Mutating a nanobody against a fungal rhodanese domain

The target is a rhodanese domain-containing protein from Hypocreomycetidae: MMKEDESVAGKDYLLIDLRRTDHQGGTIRGSINLPAQSLYPALPTVYNMIKAAGIRRVIWYCSSSRGRGTRAACWFSDYLEEKGDTSTQSLILLDGIKGWAKGGAEYVECIDDYDHAYWESQ

The starting binder is a nanobody, numbered sequentially rather than by an antibody scheme: QVQLQESGGGLVQPGGSLRLSCAASGFTVSDYPVGWFRQAPGKEREFVAASNQILGLTNYADSVKGRFTISTDNAKNTVYLQMNSLNSGDTAVYYCAALAELRAYLRLEEYYDYWGQGTQVTVSS

Computed backbone of the complex, before any changes:
């Protein structure tokens, strides 16, 4: 099985966990946590960081990515358009960490601080 | 505009090997998940394997794990399925599929937006 060895969070992509009070069950390896409530004013800083690092893909997620994940992706996409940036992608990890936790052992191994009891009850 | 074209199917004896190819156009195989499904006569189409290069992840159906390997050649914009130790249960039409969105869970065929025409693999004694 090929793992993330050739694709590195913080170099090839940025993976952003938008959860705040619902930040449970662990986090996908390589994520940085930037709660959605704090995101909108931080968009210029996020943009400057990813451009300086040469990152072309920013990936947003929350628990199921049906609300906050979509909103964040849209906000950042609008910012990219405003800047005329066509080389950077704003992406949603559909189904969020909930979908990741259902992916089997290989995905679960990439959840830091994985909480089996939490995911069993979901 | 997106096209996926499978090739490499054929007749093979039990225990043999085949490599399937999926050539993509209008779509970059390194940008989004690409997968393989198969449909045996009289059965529903089932997941075989998928690759997400952005996240560096691969998935396999339990029935093929250890025998099949998904890989890509980004320069040729092509996805491969190396199938080893074939048995009669592997007889099916194999389809290449691609997802225009990023997901971790890649096993559900209804998530895939683009499909190839299929290539027949027949394992007979």
């Amino acid at each position: 099985m090929m793992k993330e060895d050739e694709s590195v969070a913080g170099k090839d992509y940025l993976l952003i966990d938008l959860r705040r009070t619902d930040h449970q069950g662990g986090t996908i390896r390589g994520s940085i946590n930037l709660p959605a409530q704090s995101l909108y004013p931080a968009l210029p800083t996020v943009y400057n960081m990813i451009k300086a690092a040469g990152i072309r893909r920013v990936i947003w997620y929350c628990s199921s990515s049906r609300g906050r994940g979509t909103r964040a992706a849209c906000w950042f996409s609008d910012y990219l358009e405003e800047k005329g940036d066509t080389s950077t992608q704003s992406l949603i990890l559909l189904d969020g960490i909930k979908g990741w936790a259902k992916g089997g052992a290989e995905y679960v191994e990439c959840i830091d601080d994985y909480d089996h009891a939490y995911w069993e009850s979901q | 505009q997106v096209q996926l074209q499978e090739s490499g199917g054929g007749l093979v004896q039990p225990g043999g090997s085949l490599r399937l190819s999926c050539a993509a156009s209008g779509f970059t195989v390194s940008d989004y998940p690409v997968g393989w499904f198969r449909q045996a006569p009289g059965k529903e189409r089932e997941f075989v394997a998928a690759s997400n290069q952005i996240l560096g992840l691969t998935n396999y159906a339990d029935s093929v794990k250890g025998r099949f390997t998904i890989s890509t050649d980004n320069a040729k914009n092509t996805v491969y399925l190396q199938m080893n130790s074939l048995n009669s249960g592997d007889t099916a039409v194999y389809y290449c599929a691609a997802l225009a969105e990023l997901r971790a869970y890649l096993r559900l065929e209804e998530y895939y937006d683009y499909w190839g025409q299929g290539t027949q693999v027949t394992v007979s004694s």

All structures and binding outcomes here are computed predictions, not measurements.

The nanobody sits mainly on CDR2 and CDR3. In CDR2, Ile54 lies against target Arg57 and Ile59, Leu55 against target Tyr13 and Trp100, and Leu57 against target Trp100 and Tyr107. In CDR3, Leu102 pairs its backbone with that of target Leu94, while Ala104 and Tyr105 meet the helix carrying Trp100. Binder Asp31, Lys65 and Arg103 form salt bridges with target Arg57, Glu106 and Asp95, respectively. Mutations are always in the binder, and each mutant is built from and compared with the best design so far.

1. Gln53→Met changes a CDR2 residue that only grazes target Ser7. Predicted binding is unchanged, and the starting design stays. Methionine brushes target Glu6 and Ser7, apparently too lightly for the loss of the polar amide to matter.

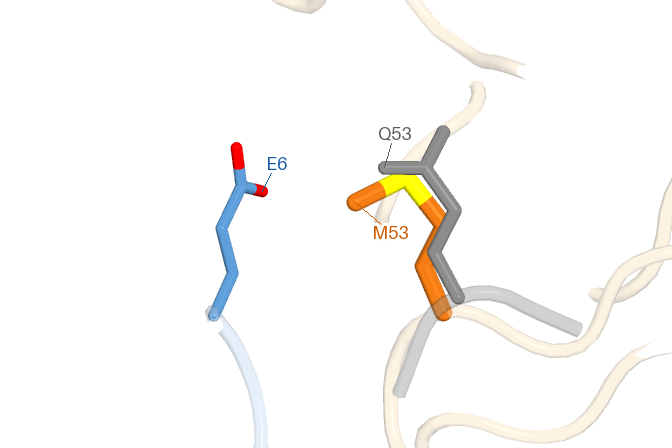
Gln53→Met beside target Glu6, with the old side chain gray, the new one orange and the target blue. Dashes in these pictures mark polar contacts in a single prediction; the text goes by what most predictions agree on, which may be fewer bonds.

2. Gln53→Asn comes with three CDR3 mutations: Ala104→Lys, Tyr105→Asp and Leu106→Phe. Ala104 rests against target Trp100 and Tyr107, Tyr105 lies on target Lys102 and Gly103, and Leu106 skims target Tyr107. Predicted affinity falls sharply, and no reliable pose emerges. A long, charged lysine may fit poorly beside two aromatic rings, and aspartate gives up tyrosine's broad surface, but the effects cannot be separated.

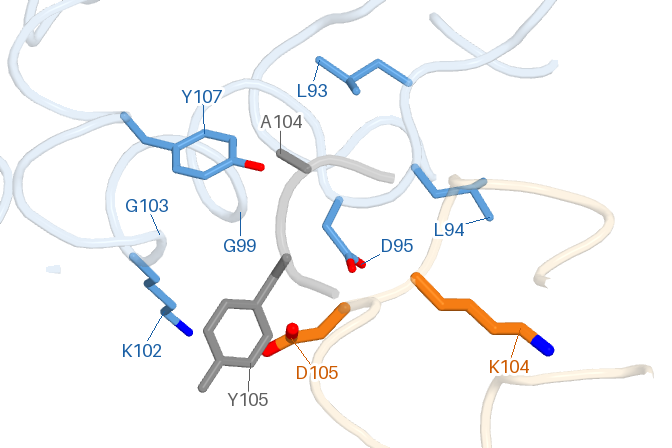
Ala104→Lys and Tyr105→Asp overlaid on the earlier pose, near target Asp95, Lys102, Gly103 and Tyr107.

3. This mutant combines Tyr32→Leu, Gln53→His, Arg103→Ile and Ala104→His. Tyr32, in CDR1, lightly touches target Gln89 and Leu91, while Arg103 lies on target Leu94 and pairs with Asp95. The set is predicted to be very harmful, leaving the binder's placement uncertain. Isoleucine cannot keep the salt bridge, and histidine may crowd the space alanine occupied.

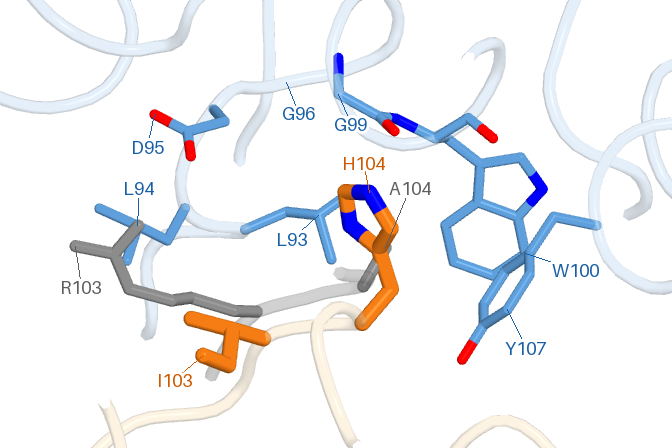
Arg103→Ile and Ala104→His near target Leu94, Asp95, Trp100 and Tyr107.

4. Gln53→Tyr puts an aromatic ring at the position that grazes target Ser7. The mutant comes out ahead in the prediction and becomes the best design so far. Tyrosine itself still makes only glancing contact. Binder Asn59 moves its hydrogen bond from target Tyr107 to the backbone of Gly103, and binder Ala104 loses its hydrogen bond to Tyr107. These shifts do not clearly explain the gain.

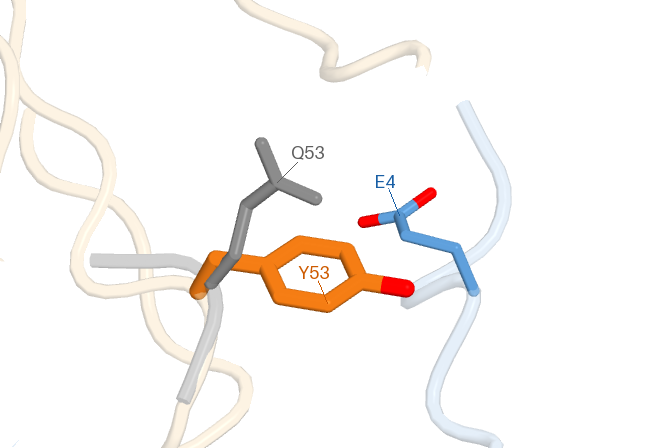
Gln53→Tyr beside target Glu4.

5. Asp31→Asn, Gly56→Arg, Thr58→Ile and Leu102→Ile are made together. Asp31 pairs with target Arg57, Gly56 and Thr58 are at the fringe of the contact, and Leu102 sits on target Ile59 and Leu93. The mutant ranks far lower, although its contacts look reasonable. Asn31 hydrogen-bonds to target Arg57 and Gln89, the new arginine forms a salt bridge with target Glu6, and Ile102 also reaches target Leu91. Binder Tyr105 loses target Lys102, but the cause of so large a drop is unclear.

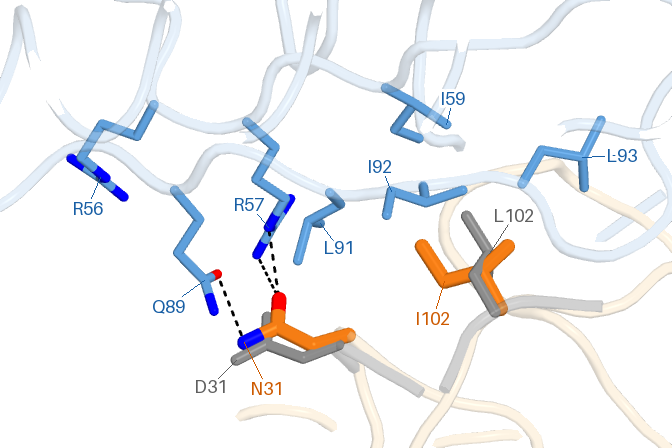
Asp31→Asn and Leu102→Ile near target Arg57, Ile59, Gln89, Leu91 and Leu93.

6. Ser30→Tyr, Asp31→Trp, Leu57→Tyr and Ala104→Trp all introduce aromatic rings. Ser30 and Asp31 make polar contacts with target Arg57, while Leu57 and Ala104 share target Trp100 and Tyr107. Predicted binding is greatly reduced, with no dependable pose. Losing both polar partners of the arginine may contribute, as may forcing the largest side chain into an alanine's place.

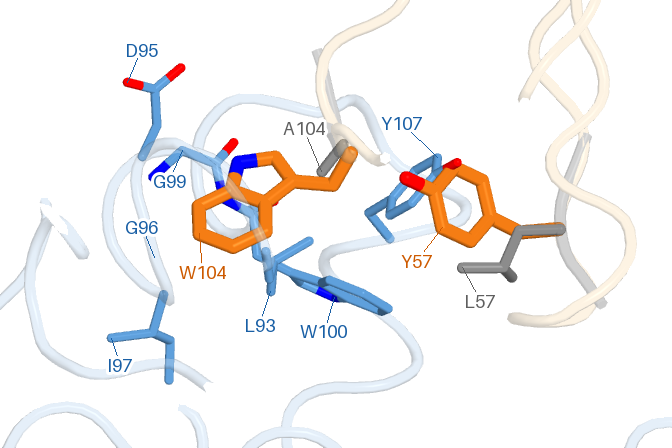
Ala104→Trp and Leu57→Tyr overlaid on the earlier pose, near target Leu93, Trp100 and Tyr107.

7. Leu57→Pro is joined by Tyr105→Leu, Leu108→Pro and Asp113→Ala. Leu57 covers target Trp100 and Tyr107, and Tyr105 meets target Lys102; the other two, both in CDR3, have no lasting target contact. This mutant falls far behind in the prediction and has no settled pose. The combination may disturb loop shape, but no single mutation can be blamed.

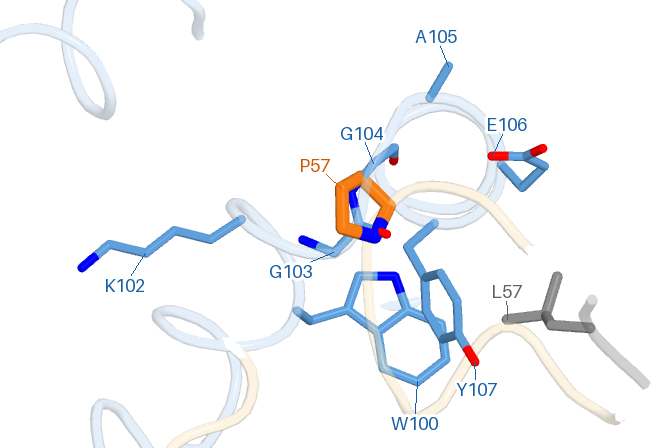
Leu57→Pro overlaid on the earlier pose, near target Trp100, Glu106 and Tyr107.

8. Leu57→Pro is now made alone, replacing the leucine on target Trp100 and Tyr107. Predicted affinity falls, and the mutation is set aside. Proline lies against target Glu106 and Tyr107, with a backbone hydrogen bond to the latter, and binder Leu55 gains target Leu15. However, position 57 no longer covers Trp100, and that lost hydrophobic contact may outweigh the additions.

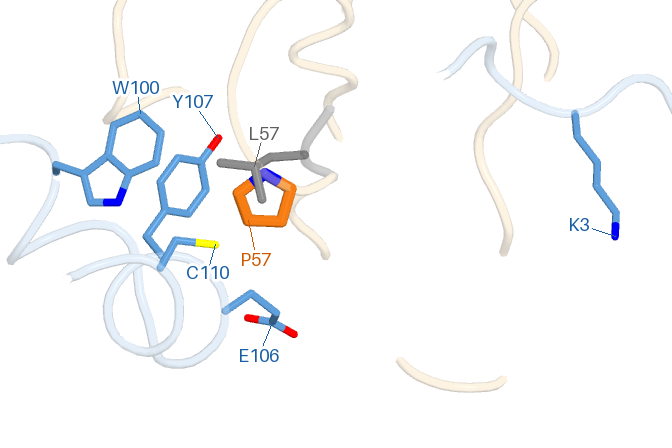
Leu57→Pro near target Trp100, Glu106, Tyr107 and Cys110.

9. Leu102→Phe enlarges the side chain resting on target Ile59 and Leu93. It is predicted to be harmful. Phenylalanine keeps both contacts and the backbone hydrogen bond with target Leu94, so no missing partner accounts for the result. A rigid ring may fit this aliphatic patch less comfortably than a branched chain.

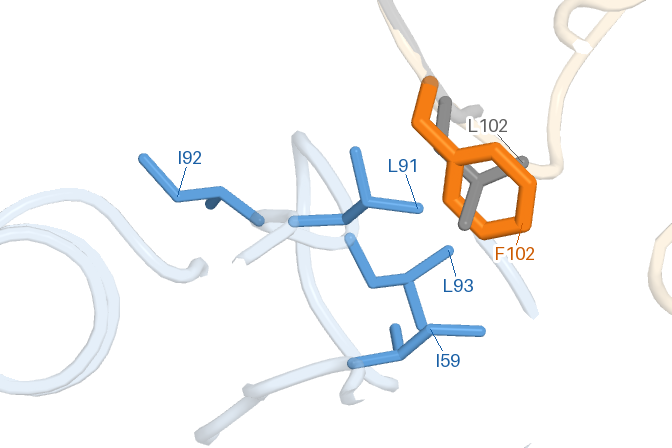
Leu102→Phe near target Ile59, Leu91 and Leu93.

10. The next mutant carries Asp31→Gly, Tyr53→Ser, Leu55→Asp and Tyr105→Met. Asp31 pairs with target Arg57, Tyr53 grazes target Ser7, Leu55 lies against target Tyr13 and Trp100, and Tyr105 meets target Lys102. It ranks much lower, and the model cannot place it with confidence. Putting a carboxylate against two aromatic rings is a plausible cost, since burying a charge strips away its water. The salt bridge from position 31 is also removed.

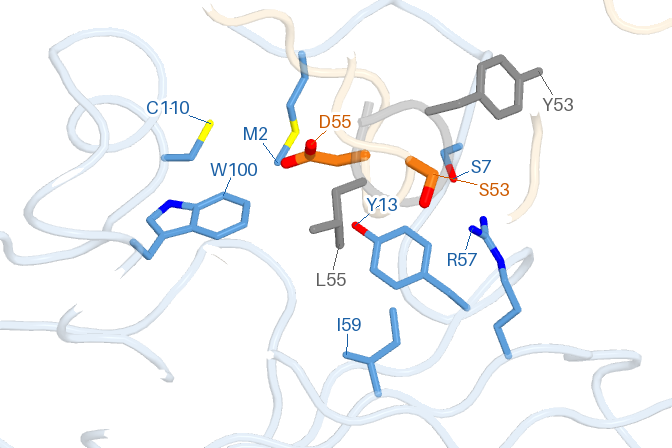
Leu55→Asp and Tyr53→Ser near target Ser7, Tyr13 and Trp100.

11. Ser30→Phe replaces a CDR1 hydroxyl that hydrogen-bonds to target Arg57. Predicted binding is reduced. The ring lies against the same arginine but cannot keep the hydrogen bond, which suggests that a small polar partner suits this spot better.

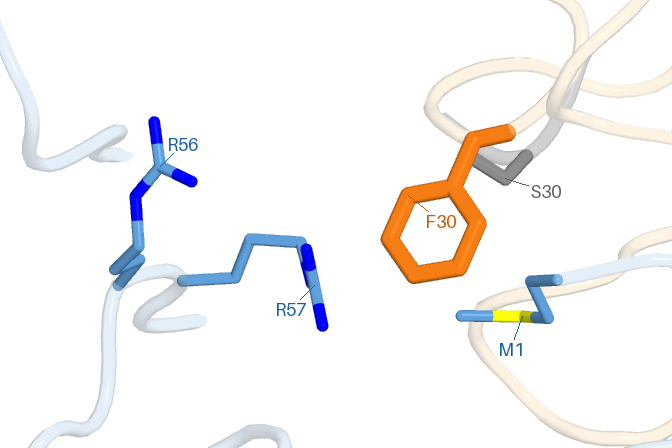
Ser30→Phe near target Met1, Arg56 and Arg57.

12. Gly56→Arg is paired with Ala104→Phe. Glycine brushes target Lys3 and Ser7, and alanine touches target Trp100 and Tyr107. Predicted affinity drops steeply, and no trustworthy pose is found. Every enlargement of Ala104 has gone this way, suggesting a tight space. Yet Gly56→Arg was also in mutant 5, so either mutation could be responsible.

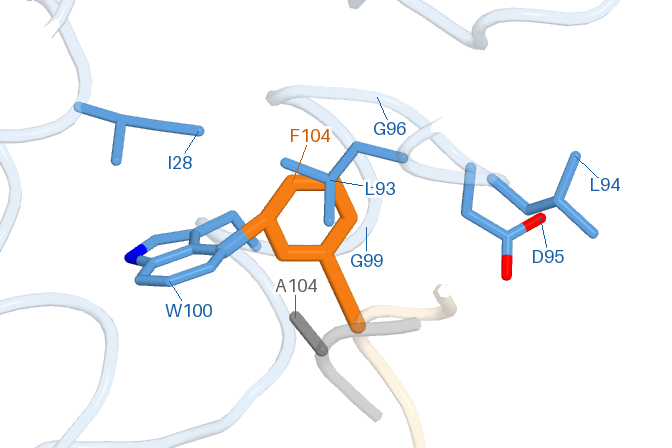
Ala104→Phe near target Leu93, Leu94, Gly99 and Trp100.

13. Asp31→Asn and Leu102→Ile return as a pair, changing the partners of target Arg57 and of target Ile59 and Leu93. Together they are predicted to be harmless, but offer no gain and are not kept. Asn31 hydrogen-bonds to target Arg57 and Gln89, perhaps compensating for the salt bridge. Ile102 trades target Leu93 for Leu91 and keeps its backbone bond. The drop in mutant 5 therefore seems to involve Gly56→Arg, Thr58→Ile or both.

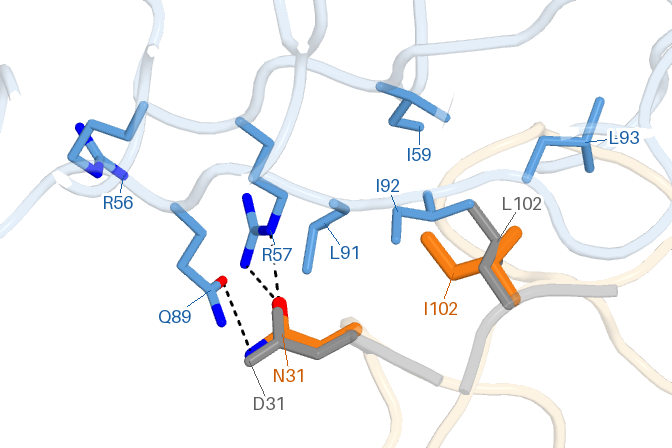
Asp31→Asn and Leu102→Ile beside target Arg57, Ile59, Gln89 and Leu91.

14. Tyr32→His, Leu57→Pro, Leu108→Pro and Tyr111→His are combined. Tyr32 now rests on target Leu91 and Leu57 on target Trp100 and Tyr107, while the two CDR3 residues make no stable contact. Predicted binding is improved, and all four mutations join Tyr53 in the best design so far. His32 leaves the target, Pro108 stays clear, and His111 skims target Asp95. Pro57 touches target Trp100 as well as Glu106, Tyr107 and Cys110, and binder Leu55 gains target Leu15 and Leu93. Since proline alone lost Trp100 and ranked lower, its companions may help it seat differently, though none can be credited individually.

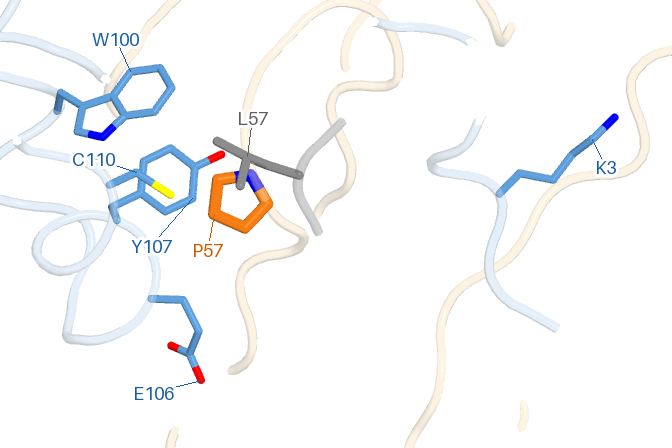
Leu57→Pro beside target Trp100, Glu106, Tyr107 and Cys110.

15. Leu99→Met alters a CDR3 residue with no persistent target contact. The mutant ranks level in the prediction and is not adopted. Methionine also stays off the target, as might be expected for a conservative swap outside the interface.

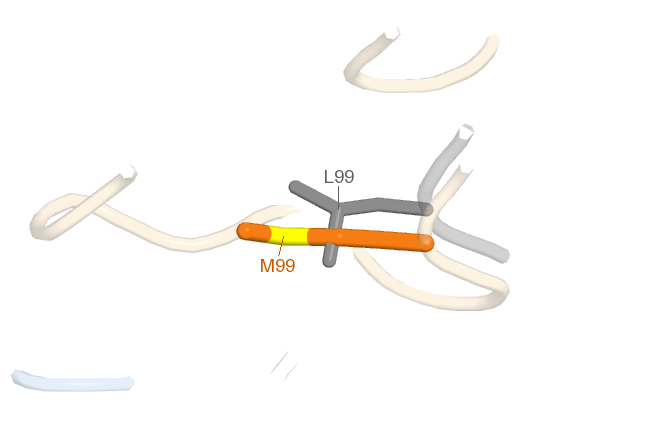
Leu99→Met, with no target residue close enough to be drawn.

16. This mutant has Ile54→Tyr, Gly56→Ala, Asn59→Asp and Tyr105→Leu. Ile54 contacts target Ser7 and Arg57, Gly56 skims target Trp100 and Tyr107, and Asn59 hydrogen-bonds to the backbone of target Gly103. Tyr105 lies along target Asp95, Gly99 and Lys102. The mutant comes out behind in the prediction. Leu105 keeps its partners, and Tyr54 and Ala56 add packing, but Tyr54 lacks the backbone bond to Ser7 and binder Pro57 loses Trp100. Asp59 gives up its hydrogen bond and brings a negative charge near target Glu106, a likely source of repulsion.

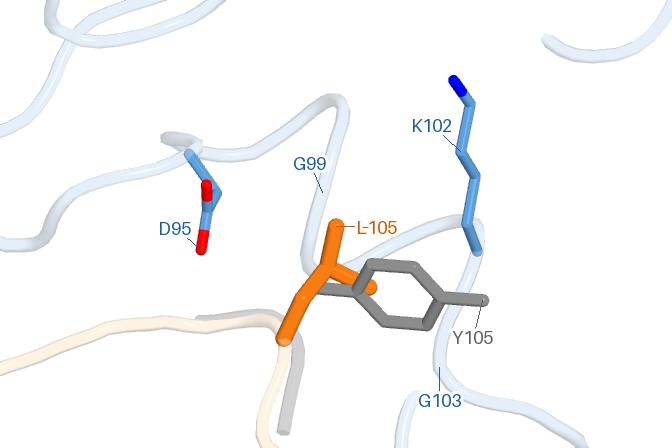
Tyr105→Leu near target Asp95, Gly99, Lys102 and Gly103.

17. Gly56→Asp and Pro57→Phe change neighbors in CDR2. Glycine lightly touches target Trp100 and Tyr107, while proline contacts both, along with Glu106 and Cys110. The pair is predicted to be helpful and is carried forward. Phe57 keeps all four partners, though not the backbone hydrogen bond, and Asp56 just brushes target Ser7 and Arg29. Binder Tyr53 now hydrogen-bonds to the backbone of target Asp5, and binder Asn59 to target Glu106. A phenyl ring plausibly suits this aromatic patch, but its effect is not isolated from the aspartate's.

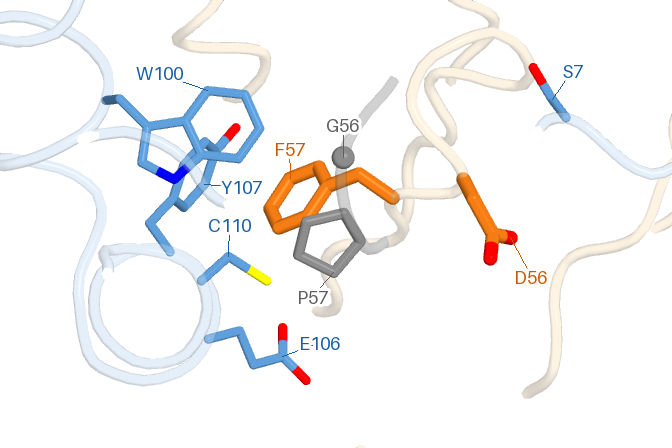
Pro57→Phe and Gly56→Asp near target Ser7, Trp100, Glu106, Tyr107 and Cys110.

Mutant 17 is the best overall, ranking far above the start with a confidently predicted interface. It carries Tyr32→His, Gln53→Tyr, Gly56→Asp, Leu57→Phe, Leu108→Pro and Tyr111→His.

Its sequence is: QVQLQESGGGLVQPGGSLRLSCAASGFTVSDHPVGWFRQAPGKEREFVAASNYILDFTNYADSVKGRFTISTDNAKNTVYLQMNSLNSGDTAVYYCAALAELRAYLRPEEHYDYWGQGTQVTVSS

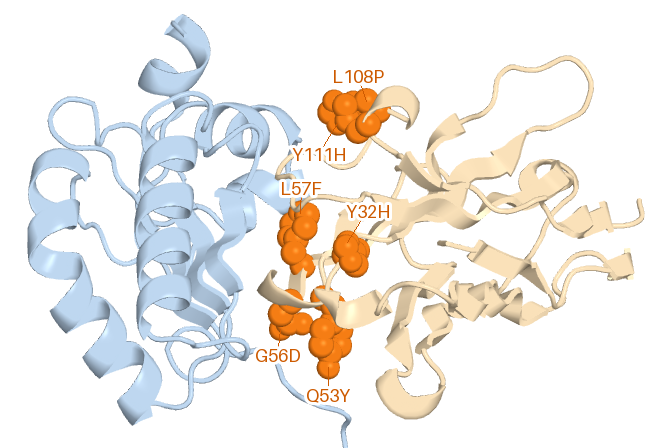
The whole final complex, with the target pale blue, the binder pale orange and side chains that differ from the start as orange spheres.

The predictions favor a binder that covers the hydrophobic surface around target Trp100 and Tyr107. Binder Leu55 and Phe57 provide that cover, with a small Ala104 alongside. Position 102 suits a branched aliphatic side chain on target Ile59, with its backbone paired to target Leu94. Around this core, the favored design has polar residues at 30 and 31 by target Arg57, Arg103 for target Asp95, and a neutral Asn59 for target Glu106. Tyrosine is preferred at 53, for reasons the contacts leave uncertain.

Single mutations argue against phenylalanine at 30 or 102, and against proline at 57 on its own. Bulk at 104, arginine at 56 and aspartate at 55 or 59 also look best avoided, though that evidence comes only from combined mutations.